Side-chain changes in a minibinder against a Geomicrobium methyltransferase

The target, methylated-DNA-protein-cysteine methyltransferase from Geomicrobium (possibly one domain of it): MSNFYEEVYALTKQIPPGSVATYGLIARWLGNPRGARAVGWALQRTPHGARIPAHRVVRRDGTLAADHVFGGSDIQKELLENEGVPFTGNDRIDMNKAVWSGPVTDRFDA

The starting 70-residue binder: PSEYFRAMTPEQQRLFDEHYRALMRLLEDFSPGERQTVAEIYARVFHRQTGVDEETFLRAVAAQAAEDAQ

Here is the predicted structure of the unmutated complex.
């Protein structure tokens, strides 16, 4: 459990500004494709001051969660727009353009 | 409380407190160079919700943050 949370945080930190990931994508990338709900739980419990950009993790359909972590979905939308995340005309993220390609696997560390 | 906070209605003051708490927590996750931009985002959203001037919000935030730092 604690290793999974730490992995979620480390992966979330890699999401660049202007991109998003979904809860399910993070779960899949960590080898737990059924763990989207657990990813959500972990991101609700981010360590204080850890600089984890939880606002870049969104729903699969591009809608923003109606949670109040940031003071509402309007704040999350503005944060993402300021970073260059494209939205459609209905407060939905353009997921065809915005989704992060994921972490570098088998990095050049030889 | 600052004169900027006291210029708000009680309902606006309650909402300000909620936004202030969320903002202060979120700023720990952004670099110093990004913090003004994040605060301005909150000011813009608060203005949209309440009609309170963005400058009034930002000054109330600055005053509250200075008080909390003591």

The site on the target combines a loop from Pro47 to Ile52, the nearby His55, a loop carrying Phe70 and Gly71, and a helical face running from Asp74 to Glu83. The binder meets it with helix 2, helix 3 and the loop between them. All structures here are computed, and each change in binding is a prediction rather than a measurement. Every step makes substitutions in the parent, the best binder so far, and is judged against it.

Step 1. The substitution p.Ile41Leu alters a helix 3 residue that rests against the target's Glu78, Leu79 and Asn82. Predicted affinity decreases sharply. The leucine reaches the same neighbours, and the binder's Glu28 and Asp29 even gain hydrogen bonds to the target's loop backbone, so the contacts do not explain the loss. Isoleucine's branch near the backbone may fit this surface in a way its isomer cannot.

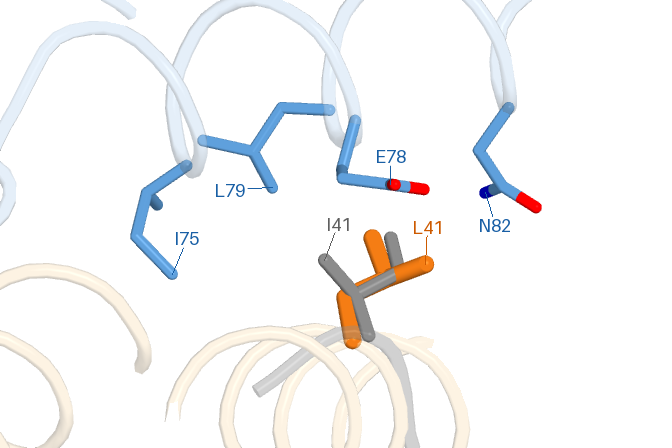
The p.Ile41Leu substitution beside target Ile75, Glu78, Leu79 and Asn82, with the old side chain gray, the new one orange and target residues blue, as in all close-ups. Dashes in these pictures mark polar contacts in a single prediction; the text goes by what most predictions agree on, which may be fewer bonds.

Step 2. In the binder's connecting loop, p.Ser31Ala replaces a serine that only grazes target Arg51. Predicted affinity is essentially unchanged, and the parent stays. Alanine makes the same marginal contact, while the binder's Arg35 now lies near the like charge of Arg51. The serine hydroxyl seems to contribute little.

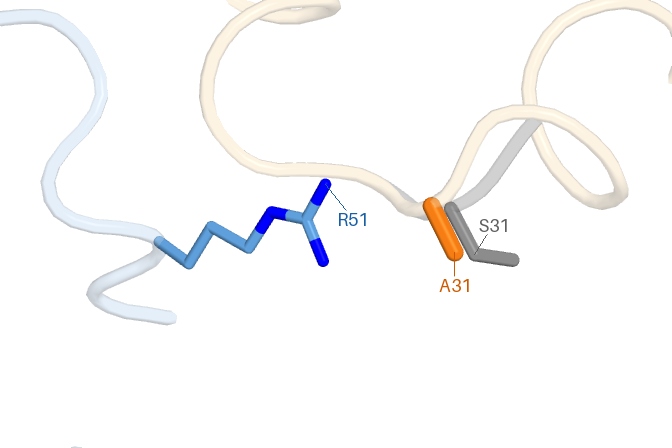
The p.Ser31Ala substitution beside target Arg51.

Step 3. Next come p.Phe30Gln, at a loop residue lying against target His55, and p.Val38Arg, at a helix 3 residue touching target Leu79. By the model, this variant is much less likely to bind, and it has no reliable placement on the target. Putting polar groups in place of both hydrophobic side chains plausibly spoils the packing, though the blame cannot be divided between them.

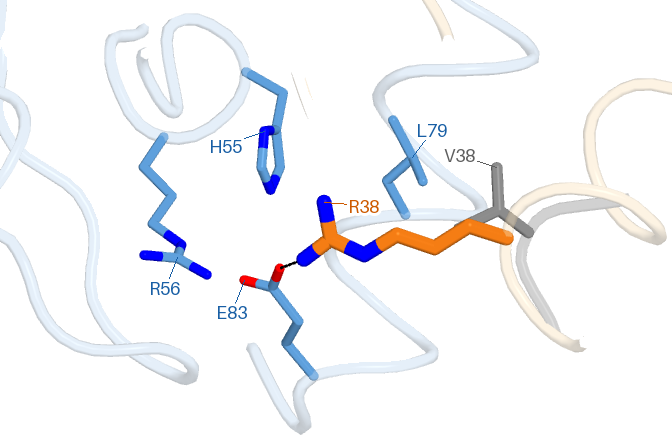
The p.Val38Arg substitution with target His55, Arg56, Leu79 and Glu83.

Step 4. Here p.Ile41Val is paired with p.Tyr42Met in helix 3. Ile41 sits on the target's Glu78, Leu79 and Asn82, while Tyr42 leans on target Ile75 and hydrogen-bonds to the backbone of Phe70. There is a large decrease in predicted affinity, with no trustworthy bound arrangement to inspect. Valine is shorter than isoleucine and methionine lacks a rigid ring, so either or both could leave the target helix poorly covered.

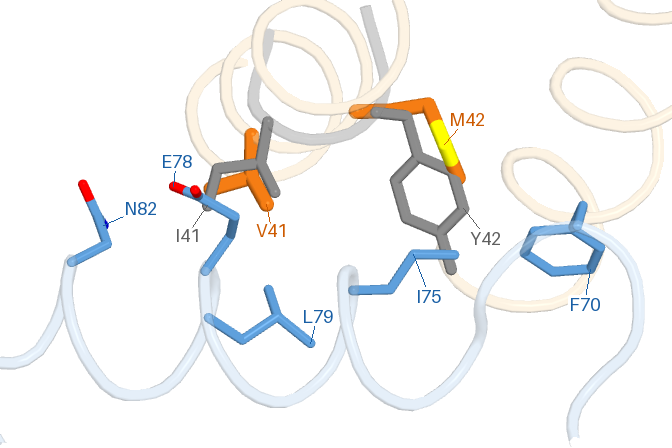
The p.Ile41Val and p.Tyr42Met substitutions with target Phe70, Ile75, Glu78, Leu79 and Asn82.

Step 5. The substitution p.Asp29Glu lengthens a helix 2 acid that lies against target Arg51 and hydrogen-bonds to its backbone, and p.Gln49His changes a helix 3 residue that brushes target Asp74. The model finds binding about as likely as before, so neither is kept. Glu29 adds hydrogen bonds to the backbone of the target's Gly49 and Ile52, and the new histidine bonds to Asp74. Such bonds may do little more than replace those made with water.

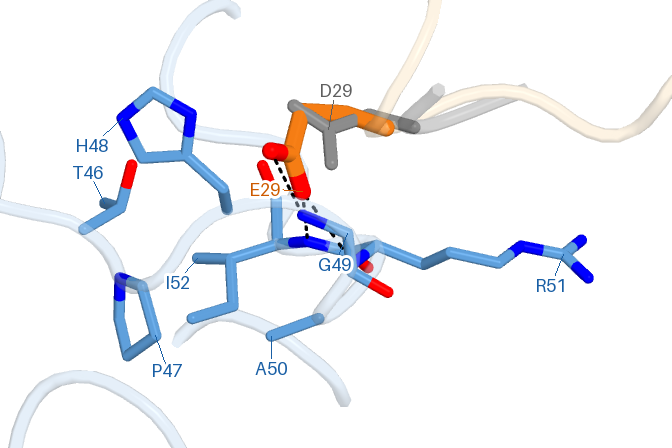
The p.Asp29Glu substitution along the target stretch from Thr46 to Ile52.

Step 6. This step combines p.Glu28Gln, at a helix 2 residue that contacts and hydrogen-bonds to target His48, with p.Val38Phe, at the valine on target Leu79. Predicted affinity decreases. Gln28 only skims the target loop, and although Phe38 still meets Leu79, the binder's Ile41 no longer does. New contacts from the binder's Arg25 to target Val69 and Phe70, and from Asp29 to the target's Ala50 backbone, do not compensate. The lost hydrogen bond or crowding by the larger ring could be responsible.

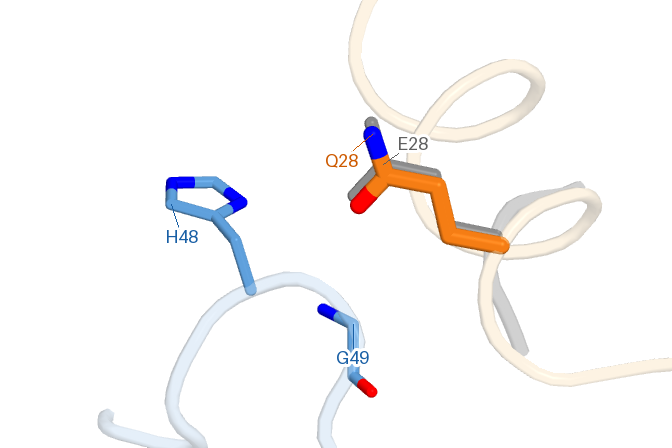
The p.Glu28Gln substitution beside target His48 and Gly49.

Step 7. The loop serine at the edge of target Arg51 changes through p.Ser31Glu, together with p.Arg35His at a helix 3 position with no lasting target contact. Predicted affinity increases, and this variant becomes the parent. Glu31 forms a salt bridge with Arg51, while His35 stays clear of the target. The charge pair is an attractive explanation, given that alanine at 31 changes little. Removing the binder's Arg35 may also ease repulsion from Arg51, however, and the two effects are not separated.

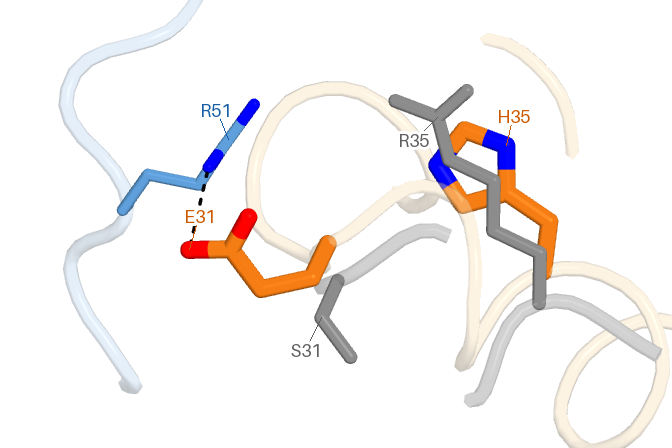
The p.Ser31Glu and p.Arg35His substitutions with target Arg51.

Step 8. With p.Phe30Glu, an acid replaces the loop ring that rests on target His55. The variant is far less likely to bind, by the model. Glu30 finds no stable partner, and the binder's Val38 loses target Leu79, despite some new contacts along helix 2. This single substitution suggests that the ring both covers the target and supports the neighbouring packing, which would also fit the result with glutamine in step 3.

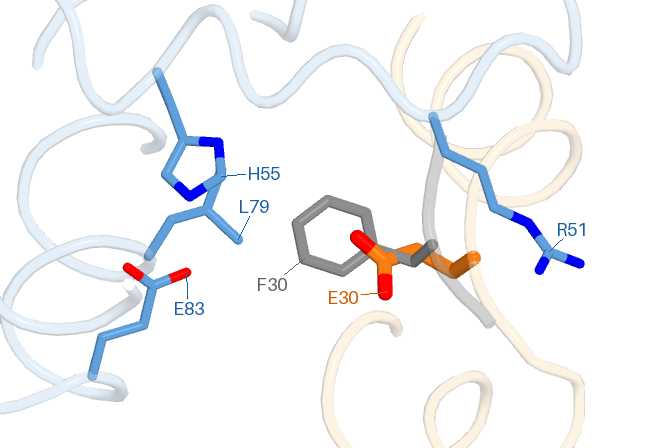
The p.Phe30Glu substitution with target Arg51, His55, Leu79 and Glu83.

Step 9. The substitution p.Glu28Arg reverses the charge of the helix 2 residue bonded to target His48. A decrease in predicted affinity follows. Arginine still touches and hydrogen-bonds to His48, and the binder's Asp29 gains a bond to the target's Ala50 backbone, but the binder's Arg25 stops packing against the histidine. A positive charge probably sits less comfortably beside Arg25 and a target loop that carries Arg51.

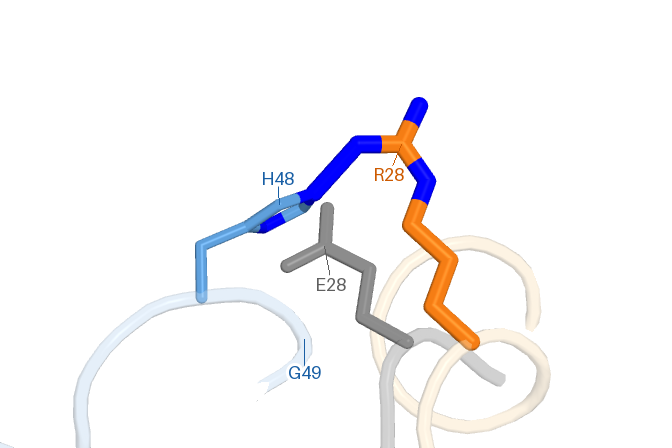
The p.Glu28Arg substitution beside target His48 and Gly49.

Step 10. In helix 3, p.Tyr42Phe removes the hydroxyl from a residue that contacts target Ile75 and hydrogen-bonds to the Phe70 backbone. By the model, the binder is now more likely to bind, and the substitution is carried forward. Phe42 lies against the target's Gly71 and Ile75. The binder's Ala22 and Arg25 gain contact with target Phe70, while Leu26 gives up target Leu79. The ring appears to matter more than the hydrogen bond, and without the hydroxyl it may settle better into this nonpolar patch.

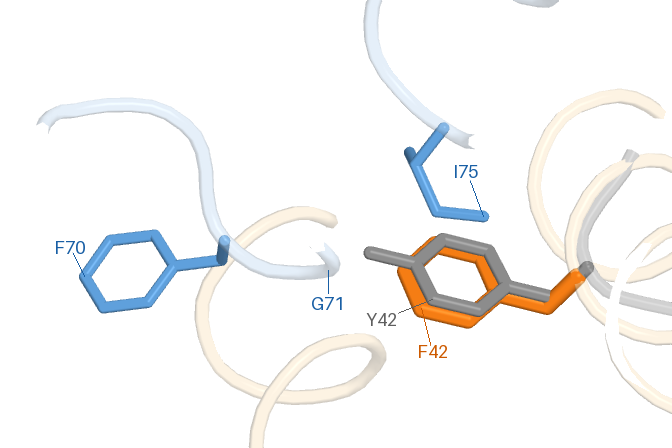
The p.Tyr42Phe substitution with target Phe70, Gly71 and Ile75.

Step 11. The substitution p.Glu3Arg swaps a charge in helix 1, where the glutamate has no persistent target contact. Predicted affinity holds level, and the parent is retained. The arginine finds no partner either, presumably because it is too far from the site.

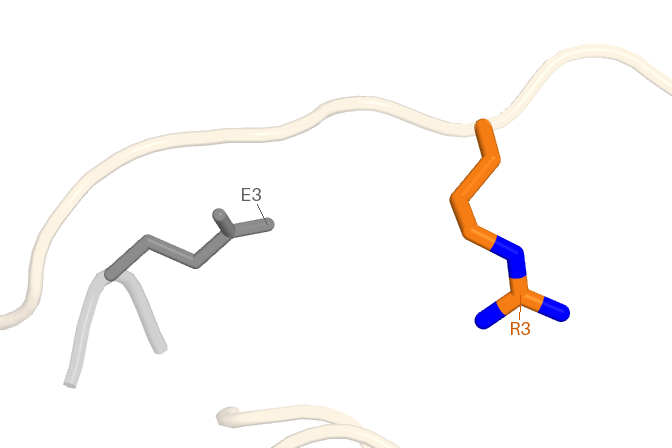
The p.Glu3Arg substitution, with the old binder laid onto the new pose and no target residue near enough to draw.

Step 12. Here p.Arg25Gln changes a helix 2 residue that hydrogen-bonds to target His48 and packs against it and Phe70, while p.Ile41Glu changes the isoleucine on target Glu78, Leu79 and Asn82. Predicted affinity decreases steeply, and the model cannot place the variant with confidence. An acid facing Leu79 and the like charge of Glu78 is a likely cause, although the loss of Arg25 may contribute.

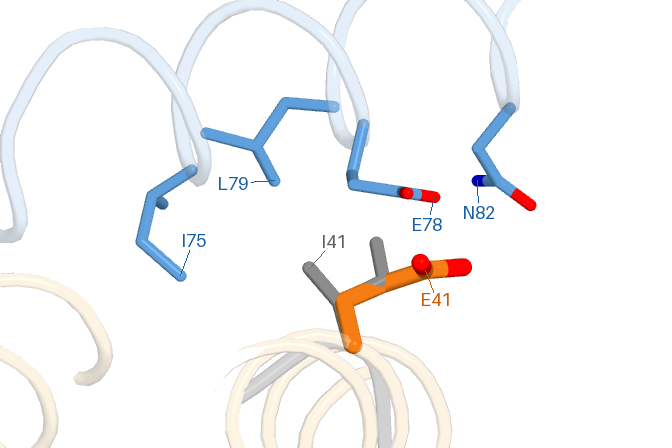
The p.Ile41Glu substitution, with the variant laid onto the earlier design's pose, beside target Ile75, Glu78, Leu79 and Asn82.

Step 13. In helix 2, p.Asp17Leu replaces an acid that makes no regular contact with the target. The predicted effect on binding is negligible, so it is not kept. Leucine also stays off the target, leaving its hydrophobic surface nothing there to cover. A hydrogen bond appears between the binder's Gln49 and target Asp74, without evident benefit.

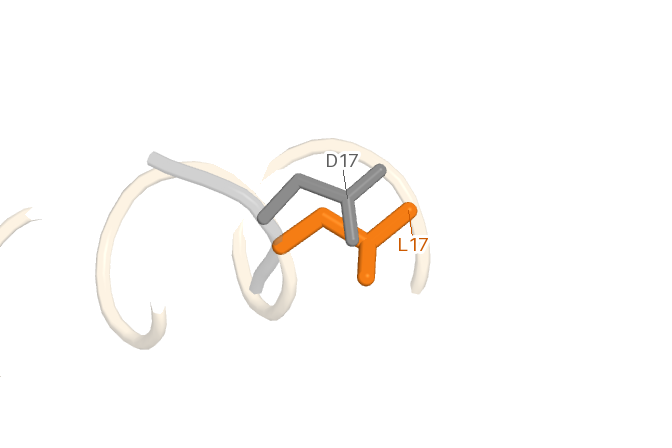
The p.Asp17Leu substitution, with no target residue close enough to show.

Step 14. Also in helix 2, p.His19Phe alters a histidine with no consistent target partner. The model rates this variant less likely to bind. Phe19 just reaches target Ile75, and the binder's Phe42 loses its contact with target Gly71. The added ring may disturb Phe42 while offering little packing of its own.

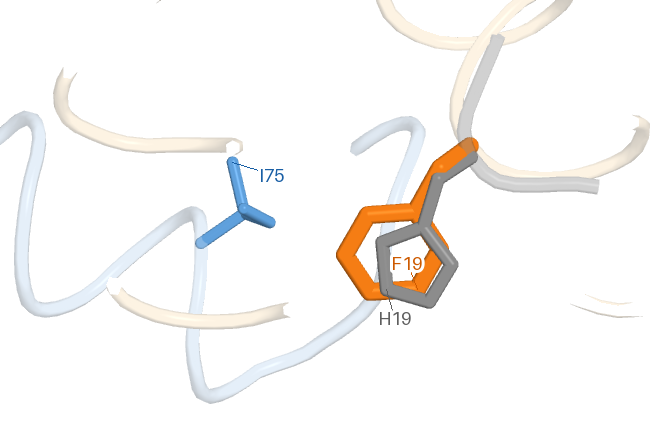
The p.His19Phe substitution beside target Ile75.

Step 15. Now p.Arg25Gln, at the arginine on target His48 and Phe70, is paired with p.Glu28Asp. In this parent, Glu28 touches His48 and hydrogen-bonds to the Gly49 backbone, and its own backbone bonds to target Arg51. Predicted affinity decreases. Gln25 keeps the packing but loses the hydrogen bond, Asp28 scarcely reaches the loop, and the binder's Phe42 leaves target Gly71. A new bond from the binder's Asp29 to the target's Ala50 backbone does not make up for this. Both replacements may simply be too short. Since Gln25 allows a bound arrangement here, Glu41 looks the likelier main cause in step 12.

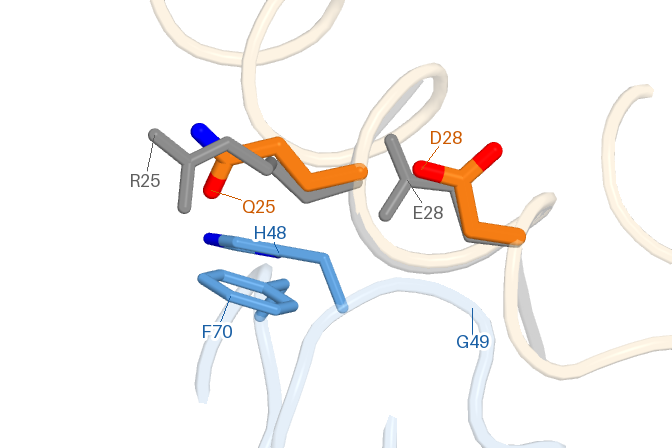
The p.Arg25Gln and p.Glu28Asp substitutions with target His48, Gly49 and Phe70.

Step 16. The substitution p.Thr37Val exchanges a hydroxyl for a methyl group at a helix 3 residue that lightly touches target Asn82. No real change in affinity is predicted, and the parent stands. Valine has much the same shape and makes the same faint contact, suggesting that polarity matters little at this edge.

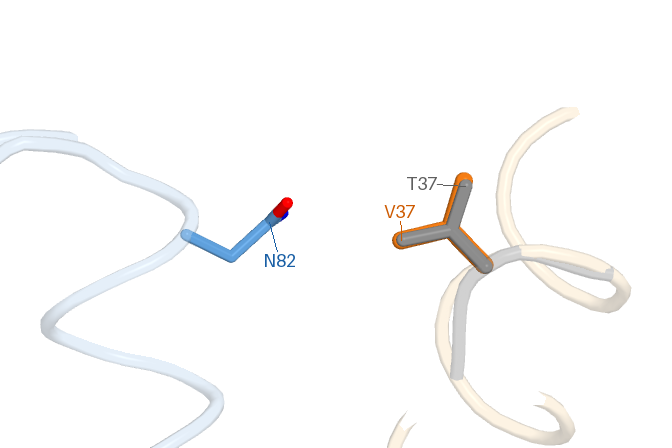
The p.Thr37Val substitution beside target Asn82.

The best design is the one from step 10, carrying p.Ser31Glu, p.Arg35His and p.Tyr42Phe. Its interface is modelled with confidence, and its predicted affinity is far higher than that of the starting binder.

Its sequence: PSEYFRAMTPEQQRLFDEHYRALMRLLEDFEPGEHQTVAEIFARVFHRQTGVDEETFLRAVAAQAAEDAQ

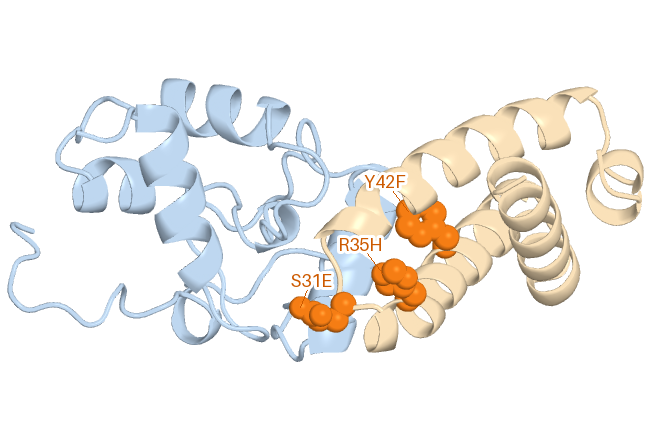
The final complex, with the target pale blue, the binder pale orange and the side chains that differ from the start as orange spheres.

For this target, the predictions favor a closely fitted hydrophobic centre. That means the binder's Phe30 on target His55 and Leu79, a compact Val38 on Leu79, Ile41 against Glu78, Leu79 and Asn82, and Phe42, in preference to tyrosine, on Gly71 and Ile75. The binder's Ala22 and Val45 extend this packing to the target's Phe70 and Ile75, respectively, though neither is varied here.

Around that centre, the predictions favor long, complementary polar side chains: the binder's Arg25 and Glu28 at target His48, and Glu31 at target Arg51, an acid whose gain is seen only together with His35. Binder position 29 appears to accept either acid. The binder's Arg44 and Arg48 form salt bridges with target Glu78, but their contribution is untested.

The changes to avoid, by the model, are polar or charged groups in the hydrophobic centre, even a leucine at binder position 41, a positive charge at 28 and a phenylalanine at 19. A bulky residue at 38 and a shorter or neutral one at 28 are also suspect, though tried only in combinations. Extra hydrogen bonds do not reliably raise predicted affinity, and the substitutions at binder positions 3, 17 and 37 leave it about where it is.